User: How can a nanobody grip a site that mixes positively charged helix residues, hydrophobic strand residues and an acidic loop residue? The target is a DUF4258 domain-containing protein from Campylobacterota.

Target: MKISRHGSKRIKERVGLPKRAHLRHIQSVLKLGNKVTETTKDGFKMIHNGFLYIFANLENNEPILVTTYEEPNKNYIKLANFKN

Starting nanobody: QVQLVETGGGLVQAGGSLRLSCAASGRTIDDYIMAWFRQAPGTEREFVALIYPDVPTRYADSVKGRFVISRDNDKNMAYLQMNSLKSEDTAIYYCGALNDPRSLGYRRPEDYDYWGQGTQVTVSS

A model of the two together, with the target as the first chain:
């Protein structure tokens, strides 16, 4: 699992964690969070403790954190269960 | 609200190159997935390339190795470098922006929240 430069910036700004904690935090999100989308070749999304985490998949299927949002995600939960 | 304006289209001979630009205004695109789509007459709008806020990038198989998507978040811009152009690349090219966390995917036109008006690319043989 990797964290992009932009993802690291958003963890610091929005989640409020120092850079040295980012890797362990995102490992915890992957282990304990709730997946809110099906995994596709483009990635997946997780919810953990009121934050949404956007992941992309690298060539070796290794996830990379792209960004995070600090807002409540009641709408995300409803839409993740809805098929387009 | 985000407004998108594409520029850089035109007429080019096969084997040539063009660089498309997408200028965003209204909000910064730092969190947006940015994409290029294209539409030839009588066809549906098709995926060309996308770029996440930083990395990675994704390409349609038909353009892989020839086209390069990029962005400059400080300038609020996205770009499409098109090399080794072919007649089948002739289309209107649209810039799209996606910031809706509810979206389930990134490769369909309906996944995108904002669109530019498009720029015509014509490749003559």
């Amino acid at each position: 699992m990797k964290i992009s430069r932009h993802g690291s910036k958003r963890i610091k700004e929005r989640v409020g964690l120092p850079k040295r904690a980012h890797l362990r935090h995102i490992q915890s999100v992957l282990k304990l969070g709730n997946k809110v989308t099906e995994t596709t070749k483009d990635g997946f999304k997780m919810i953990h403790n009121g934050f949404l985490y956007i992941f992309a998949n690298l060539e070796n299927n290794e996830p990379i954190l792209v960004t995070t949002y600090e807002e409540p995600n009641k709408n995300y939960i409803k839409l993740a269960n809805f098929k387009n | 609200q985000v407004q998108l304006v594409e520029t850089g289209g035109g007429l080019v001979q096969a084997g040539g190159s063009l660089r498309l630009s997408c200028a965003a205004s209204g909000r910064t695109i730092d969190d947006y997935i940015m994409a290029w789509f294209r539409q030839a007459p009588g066809t549906e709008r098709e995926f060309v390339a996308l770029i996440y806020p930083d990395v990675p990038t994704r390409y349609a198989d038909s353009v892989k190795g020839r086209f390069v998507i990029s962005r400059d978040n400080d300038k609020n811009m996205a770009y499409l470098q098109m090399n080794s152009l072919k007649s089948e690349d002739t289309a209107i090219y649209y810039c799209g922006a996606l910031n809706d966390p509810r979206s389930l995917g990134y490769r369909r036109p309906e996944d995108y929240d904002y669109w530019g008006q498009g720029t015509q690319v014509t490749v003559s043989s």

Reply: It has to reconcile charge pairing with close packing, since burying an unpaired charge is costly. All structures and outcomes here are computed predictions, untested by experiment. Numbering runs sequentially along each chain, not by an antibody scheme. Swaps are always in the binder, and each mutant is compared with the parent, the best design so far.

User: Would D31->N/Y52->I be preferred over the parent for engaging the target?

Reply: No, the parent is predicted to bind better. In CDR1, D31 forms salt bridges with target R10 and R14; neutral asparagine loses both and hydrogen bonds to target H6 and K9. In CDR2, I52 still meets target V66 but loses tyrosine's contacts with A56 and the D42 backbone. The pose shifts, and either swap could be responsible.

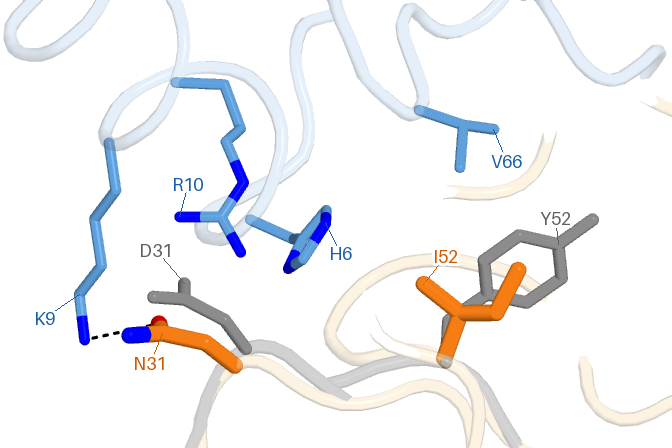
D31->N/Y52->I near target H6, K9, R10 and V66, with the old binder laid onto the new pose, old side chains gray, new ones orange and target residues blue. In every panel, a dashed line is a polar contact in that particular model; only those that persist from model to model count as bonds in the text.

User: What does D31->I/R102->K do to the strength of the complex?

Reply: It greatly weakens the modelled complex, leaving no reliable pose. Isoleucine cannot replace D31's salt bridges or side-chain hydrogen bonds, a plausible cause. In CDR3, R102 rests against target Y76 and L79, and lysine may not reproduce that fit.

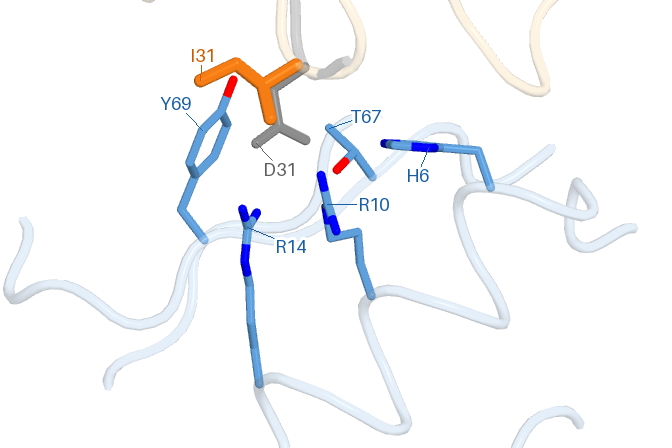
D31->I laid onto the parent's pose, near target H6, R10, R14, T67 and Y69.

User: What is the expected outcome of P53->M/R58->Y/R107->Y?

Reply: Probably diminished binding. In the parent, P53 lies against target H6 and V66, while R58 and R107 both pair with D42 in a target loop. Tyrosines would remove that charge pairing, though the mutant's placement is too uncertain to confirm the cause.

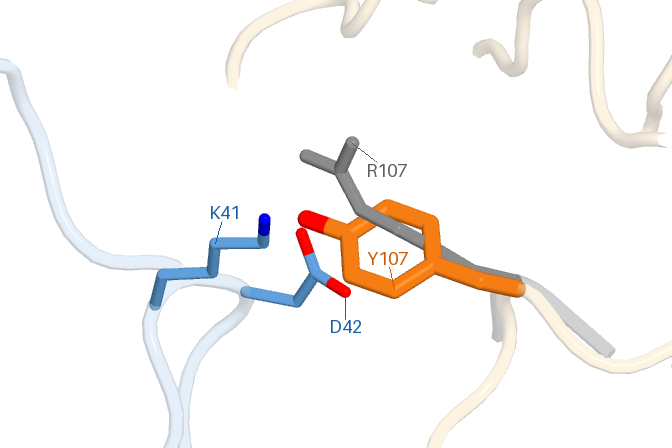
R107->Y laid onto the parent's pose, near target K41 and D42.

User: Does D30->S/R102->K damage the interface?

Reply: Yes, predicted binding suffers. S30 gives up aspartate's salt bridge to target R10 and its backbone hydrogen bond to H6. K102 leaves target Y76 and L79 and only grazes K45, I54 and Y69. As the binder shifts, its D100 picks up target R10, but its D31 loses target R14.

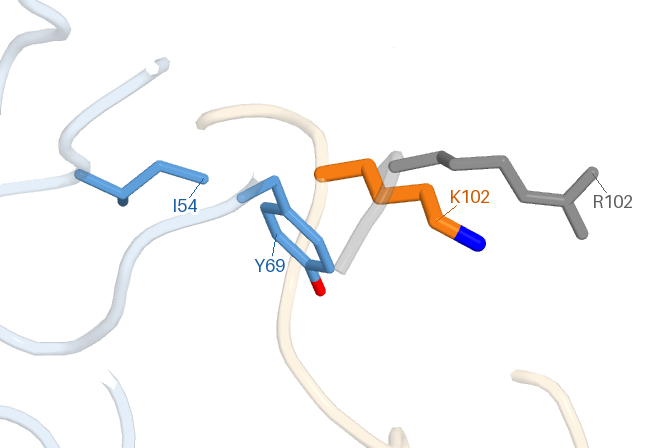
R102->K near target I54 and Y69, with the old binder laid onto the new pose.

User: How does D54->S/D100->Y/L104->R compare with the parent in affinity?

Reply: Its predicted affinity matches the parent's closely. S54 loses aspartate's hydrogen bonds to the backbone of target R5 and H6. Two previously marginal positions engage, with Y100 against target Y69 and Y76, and R104 hydrogen bonding to target N84. Gains may offset losses, and the parent stays.

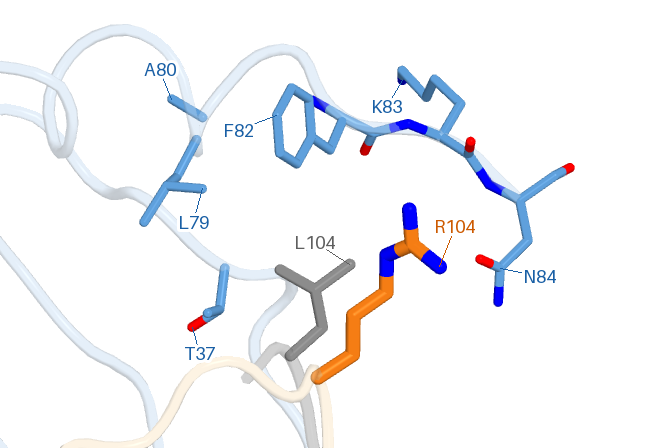
L104->R near target T37, L79, A80 and N84.

User: What is the consequence of P101->T/L104->V?

Reply: Improvement, as predicted. T101 keeps proline's packing against target L52 and Y69, while its backbone hydrogen bond moves from target K45 to Y76. V104 settles against target L79, where leucine made only glancing contacts, and binder D100 gains a salt bridge to target K45. Removing the rigid proline may let CDR3 seat better, but neither swap is tested alone. Both carry forward.

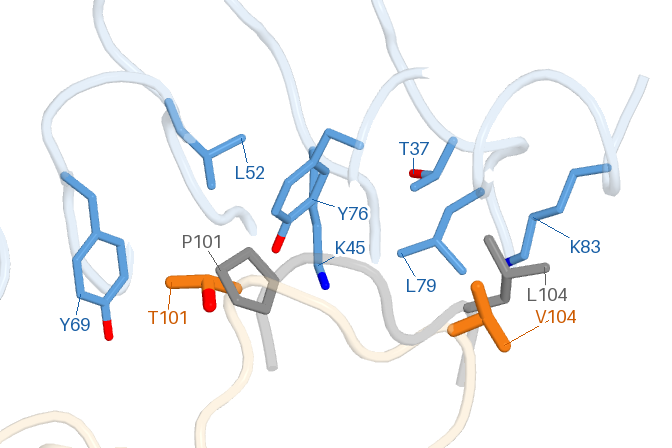
P101->T/L104->V near target K45, L52, Y69, Y76 and L79.

User: Would D30->W/N99->M be preferred over this new parent?

Reply: No, the parent is expected to bind better. W30 keeps the backbone hydrogen bond to target H6 but loses the salt bridge to R10. M99 packs more fully against target Y69 than asparagine does, apparently too little to repay the lost charge pair.

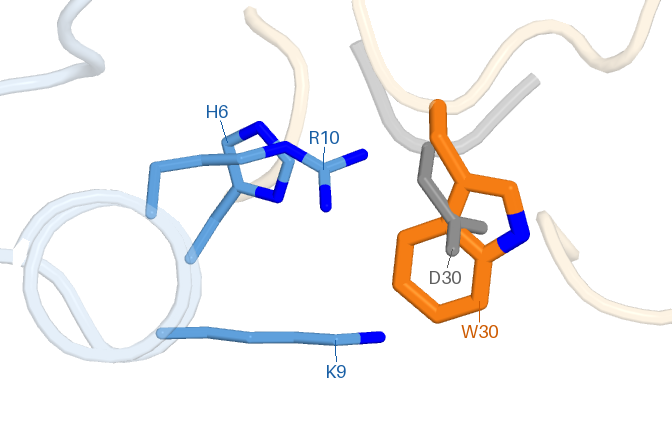
D30->W near target H6, K9 and R10.

User: What does D30->Y/D31->E/N99->I do to the complex?

Reply: It weakens it sharply in the prediction. Y30 only brushes target H6 and R10, and I99 loses a faint contact with target Y69. E31 still pairs with target R10 and R14 but loses the hydrogen bonds to H6 and Y69, and the pose shifts. Keeping the charge at 31 does not rescue this combination, perhaps because side-chain length matters too.

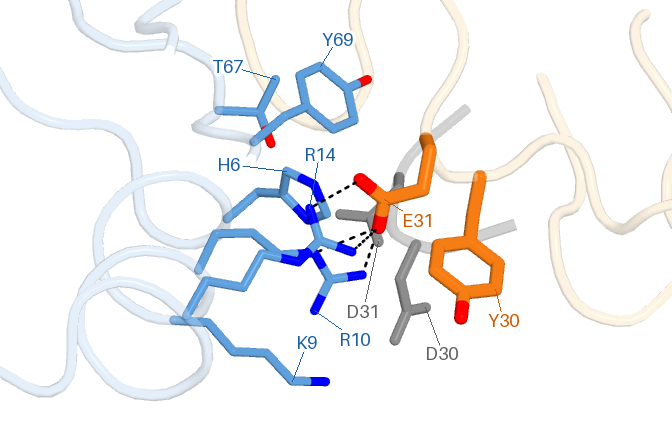
D30->Y/D31->E near target H6, R10, R14 and Y69.

User: What should I expect from D54->E/D100->Y/D113->Q?

Reply: Probably unchanged binding, so the parent stays. E54 preserves the hydrogen bonds to the backbone of target R5 and H6. Y100 trades the salt bridge with target K45 for packing against K45, I54, T67 and Y69. Position 113 makes no lasting contact either way.

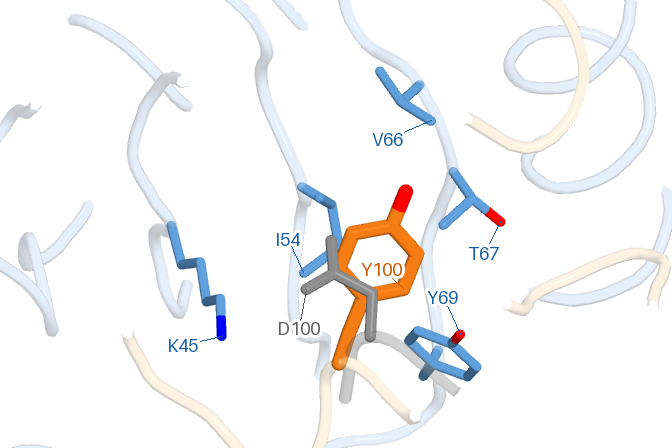
D100->Y near target K45, I54, T67 and Y69.

User: Does R58->N/R107->N harm the interface?

Reply: Yes, computed binding suffers badly, and no dependable pose emerges. Both parent arginines form salt bridges with target D42, and R58 also hydrogen bonds to the backbone of target D42 and N57. Short, neutral asparagines probably lack both the reach and the charge to hold this loop.

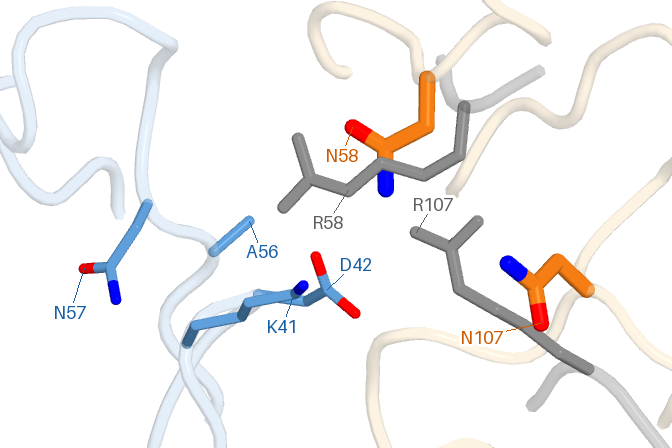
R58->N/R107->N near target K41, D42, A56 and N57.

User: How does the affinity of R27->M/D54->E/Y106->P compare?

Reply: It is predicted to outperform the parent, and all three swaps carry forward. E54 keeps its hydrogen bonds to the target backbone, while its packing moves from target S4 and H6 to R5. P106 touches target D42 as tyrosine did, and position 27 stays out of contact. These small changes do not clearly explain the gain.

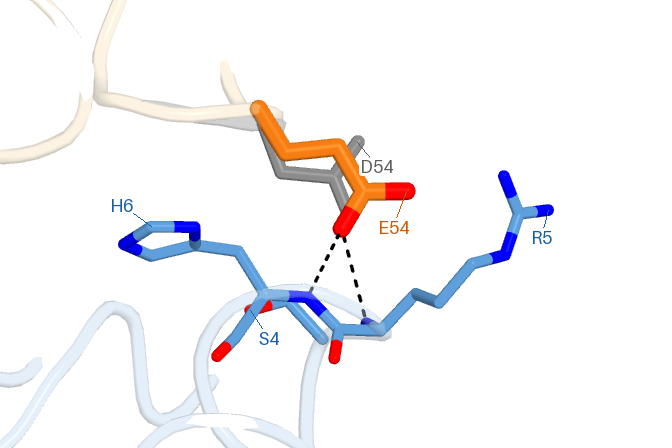
D54->E near target S4, R5 and H6.

User: What verdict describes the effect of I33->T/D100->Y?

Reply: Decline, according to the prediction. Y100 exchanges the salt bridge to target K45 for a backbone hydrogen bond to it and packing against K45 and I54. Binder T101 loses target L52 and gains P72. Position 33 has no stable target contact, so any effect there is presumably indirect.

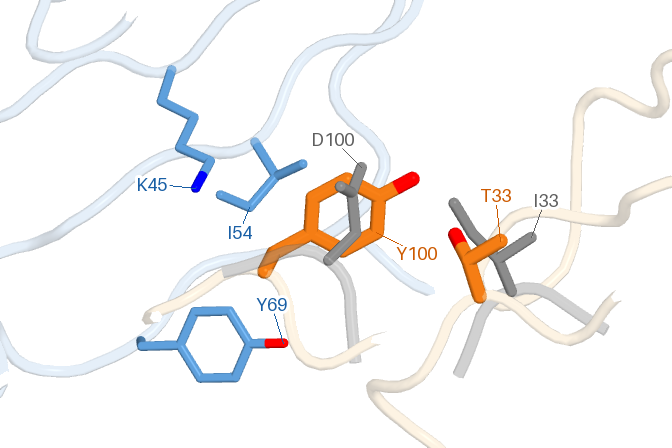
I33->T/D100->Y with target K45, I54 and Y69.

User: Would D100->Y/D113->Q be preferred over the parent?

Reply: No, the parent binds better in the model. Y100 again replaces the salt bridge with a backbone hydrogen bond and packing around target K45 and I54, while Q113 stays off the interface. Here that trade seems not to cover the lost charge.

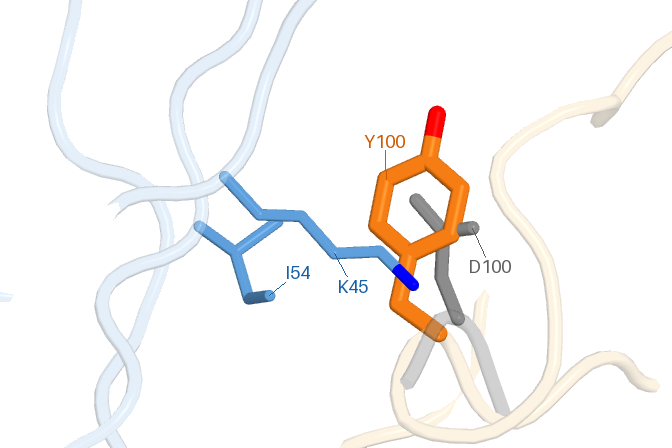
D100->Y near target K45 and I54.

User: What does I33->T/N99->S/D100->Y do to binding strength?

Reply: It is predicted to weaken it. S99 loses asparagine's hydrogen bond to target Y69, and Y100 reaches target I54 at the cost of the K45 salt bridge. T33 remains out of contact. Two polar interactions go, seemingly for too little new packing.

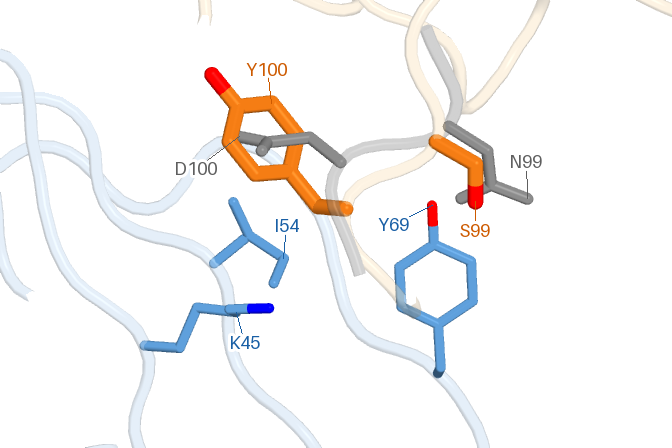
N99->S/D100->Y near target K45, I54 and Y69.

User: What is the expected outcome of D31->V/Y52->V/P53->Q?

Reply: Probably much diminished binding, with no trustworthy pose. Valine cannot supply D31's polar network with target H6, R10, R14 and T67. The other swaps alter residues that cover target A56, V66 and H6, so CDR1 and CDR2 may lose their footing together.

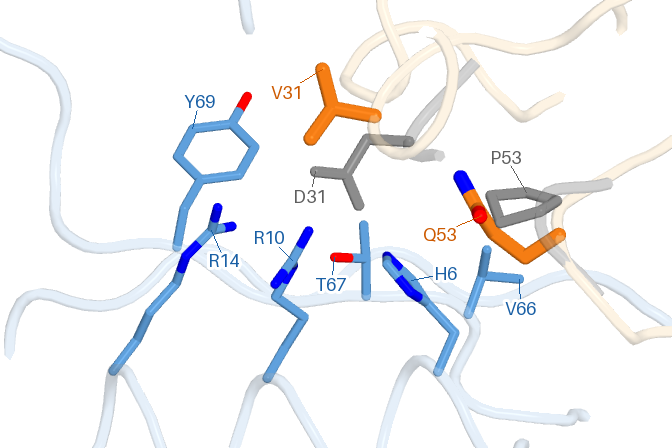
D31->V/P53->Q near target H6, R10, R14 and V66.

User: Does M27->R/D100->Y/D113->Q damage the interface?

Reply: Yes, binding is expected to suffer. Neither the restored R27 nor Q113 holds on to the target. Y100 makes a backbone hydrogen bond to target K45 and leans on I54, which again may not make up for the salt bridge.

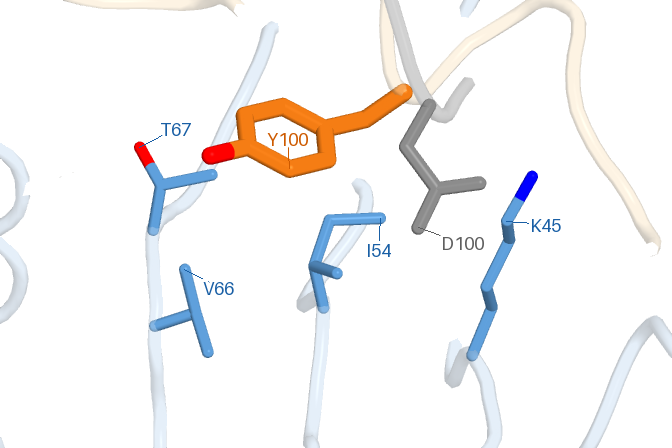
D100->Y near target K45, I54, V66 and T67.

User: How does L98->A/N99->S/D100->Y compare with the parent?

Reply: It outperforms the parent in predicted affinity, and all three swaps carry forward. The salt bridge to target K45 and binder N99's hydrogen bond to target Y69 disappear, but Y100 now spreads across target I54, T67 and Y69, and V104 gains target G43 and F44. The same swaps at 99 and 100 lose when accompanied by I33->T. That suggests the smaller A98, though not in contact itself, lets CDR3 settle differently, but keeping I33 may also matter.

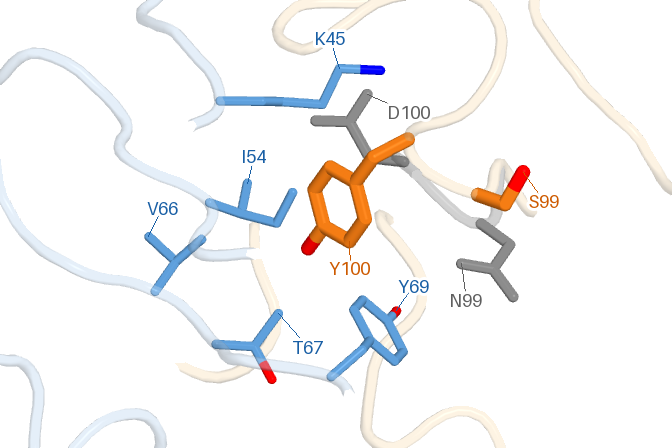
N99->S/D100->Y near target K45, I54, T67 and Y69.

User: What follows from D30->A/Y52->R/P56->D?

Reply: Decline, and a large predicted one. A30 loses the salt bridge to target R10. R52 hydrogen bonds to the backbone of target D42 but abandons A56 and V66, and D56 loses proline's contact with target A56. Charged side chains probably suit that hydrophobic patch poorly.

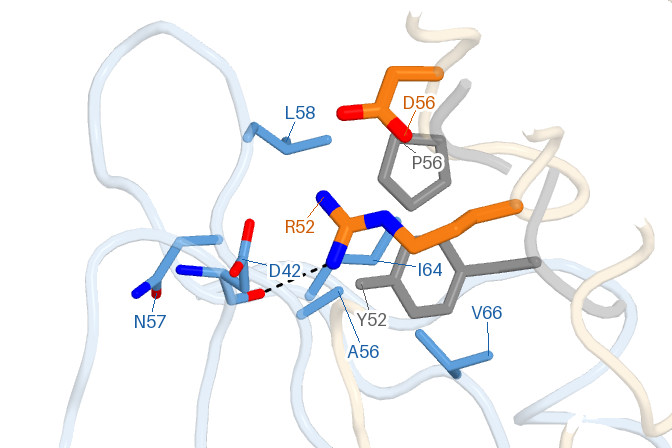
Y52->R/P56->D near target D42, A56, L58 and V66.

User: Which design is best overall?

Reply: The one combining R27->M/D54->E/L98->A/N99->S/D100->Y/P101->T/L104->V/Y106->P, which is predicted to bind far better than the start, with a confidently modelled interface.

Its sequence: QVQLVETGGGLVQAGGSLRLSCAASGMTIDDYIMAWFRQAPGTEREFVALIYPEVPTRYADSVKGRFVISRDNDKNMAYLQMNSLKSEDTAIYYCGAASYTRSVGPRRPEDYDYWGQGTQVTVSS

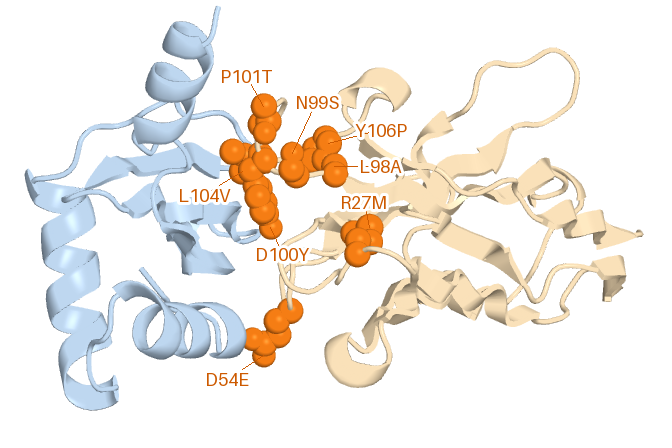
The whole final complex, with the target pale blue, the binder pale orange and side chains that differ from the start as orange spheres.

User: What does this target want from a binder?

Reply: The predictions favor acids facing the basic helix: D30 for target R10, D31 for target H6, R10 and R14, and E54 for target R5 and the nearby backbone. They favor arginines at binder 58 and 107 for target D42. Between these charged anchors, they favor uncharged rings, with Y52 and P56 over the target's A56 and V66 patch and P53 against target H6.

In CDR3, they favor a compact V104 against target G43, F44 and K45, and Y100 in the company of A98 and S99. That tyrosine depends on context: its mutants tie or win when it also reaches target Y69, and lose when it does not.

Because the swaps come in groups, individual credit is an inference. Still, the predictions argue against removing the CDR1 aspartates, neutralizing the arginine pair, or replacing Y52 with a smaller or charged side chain.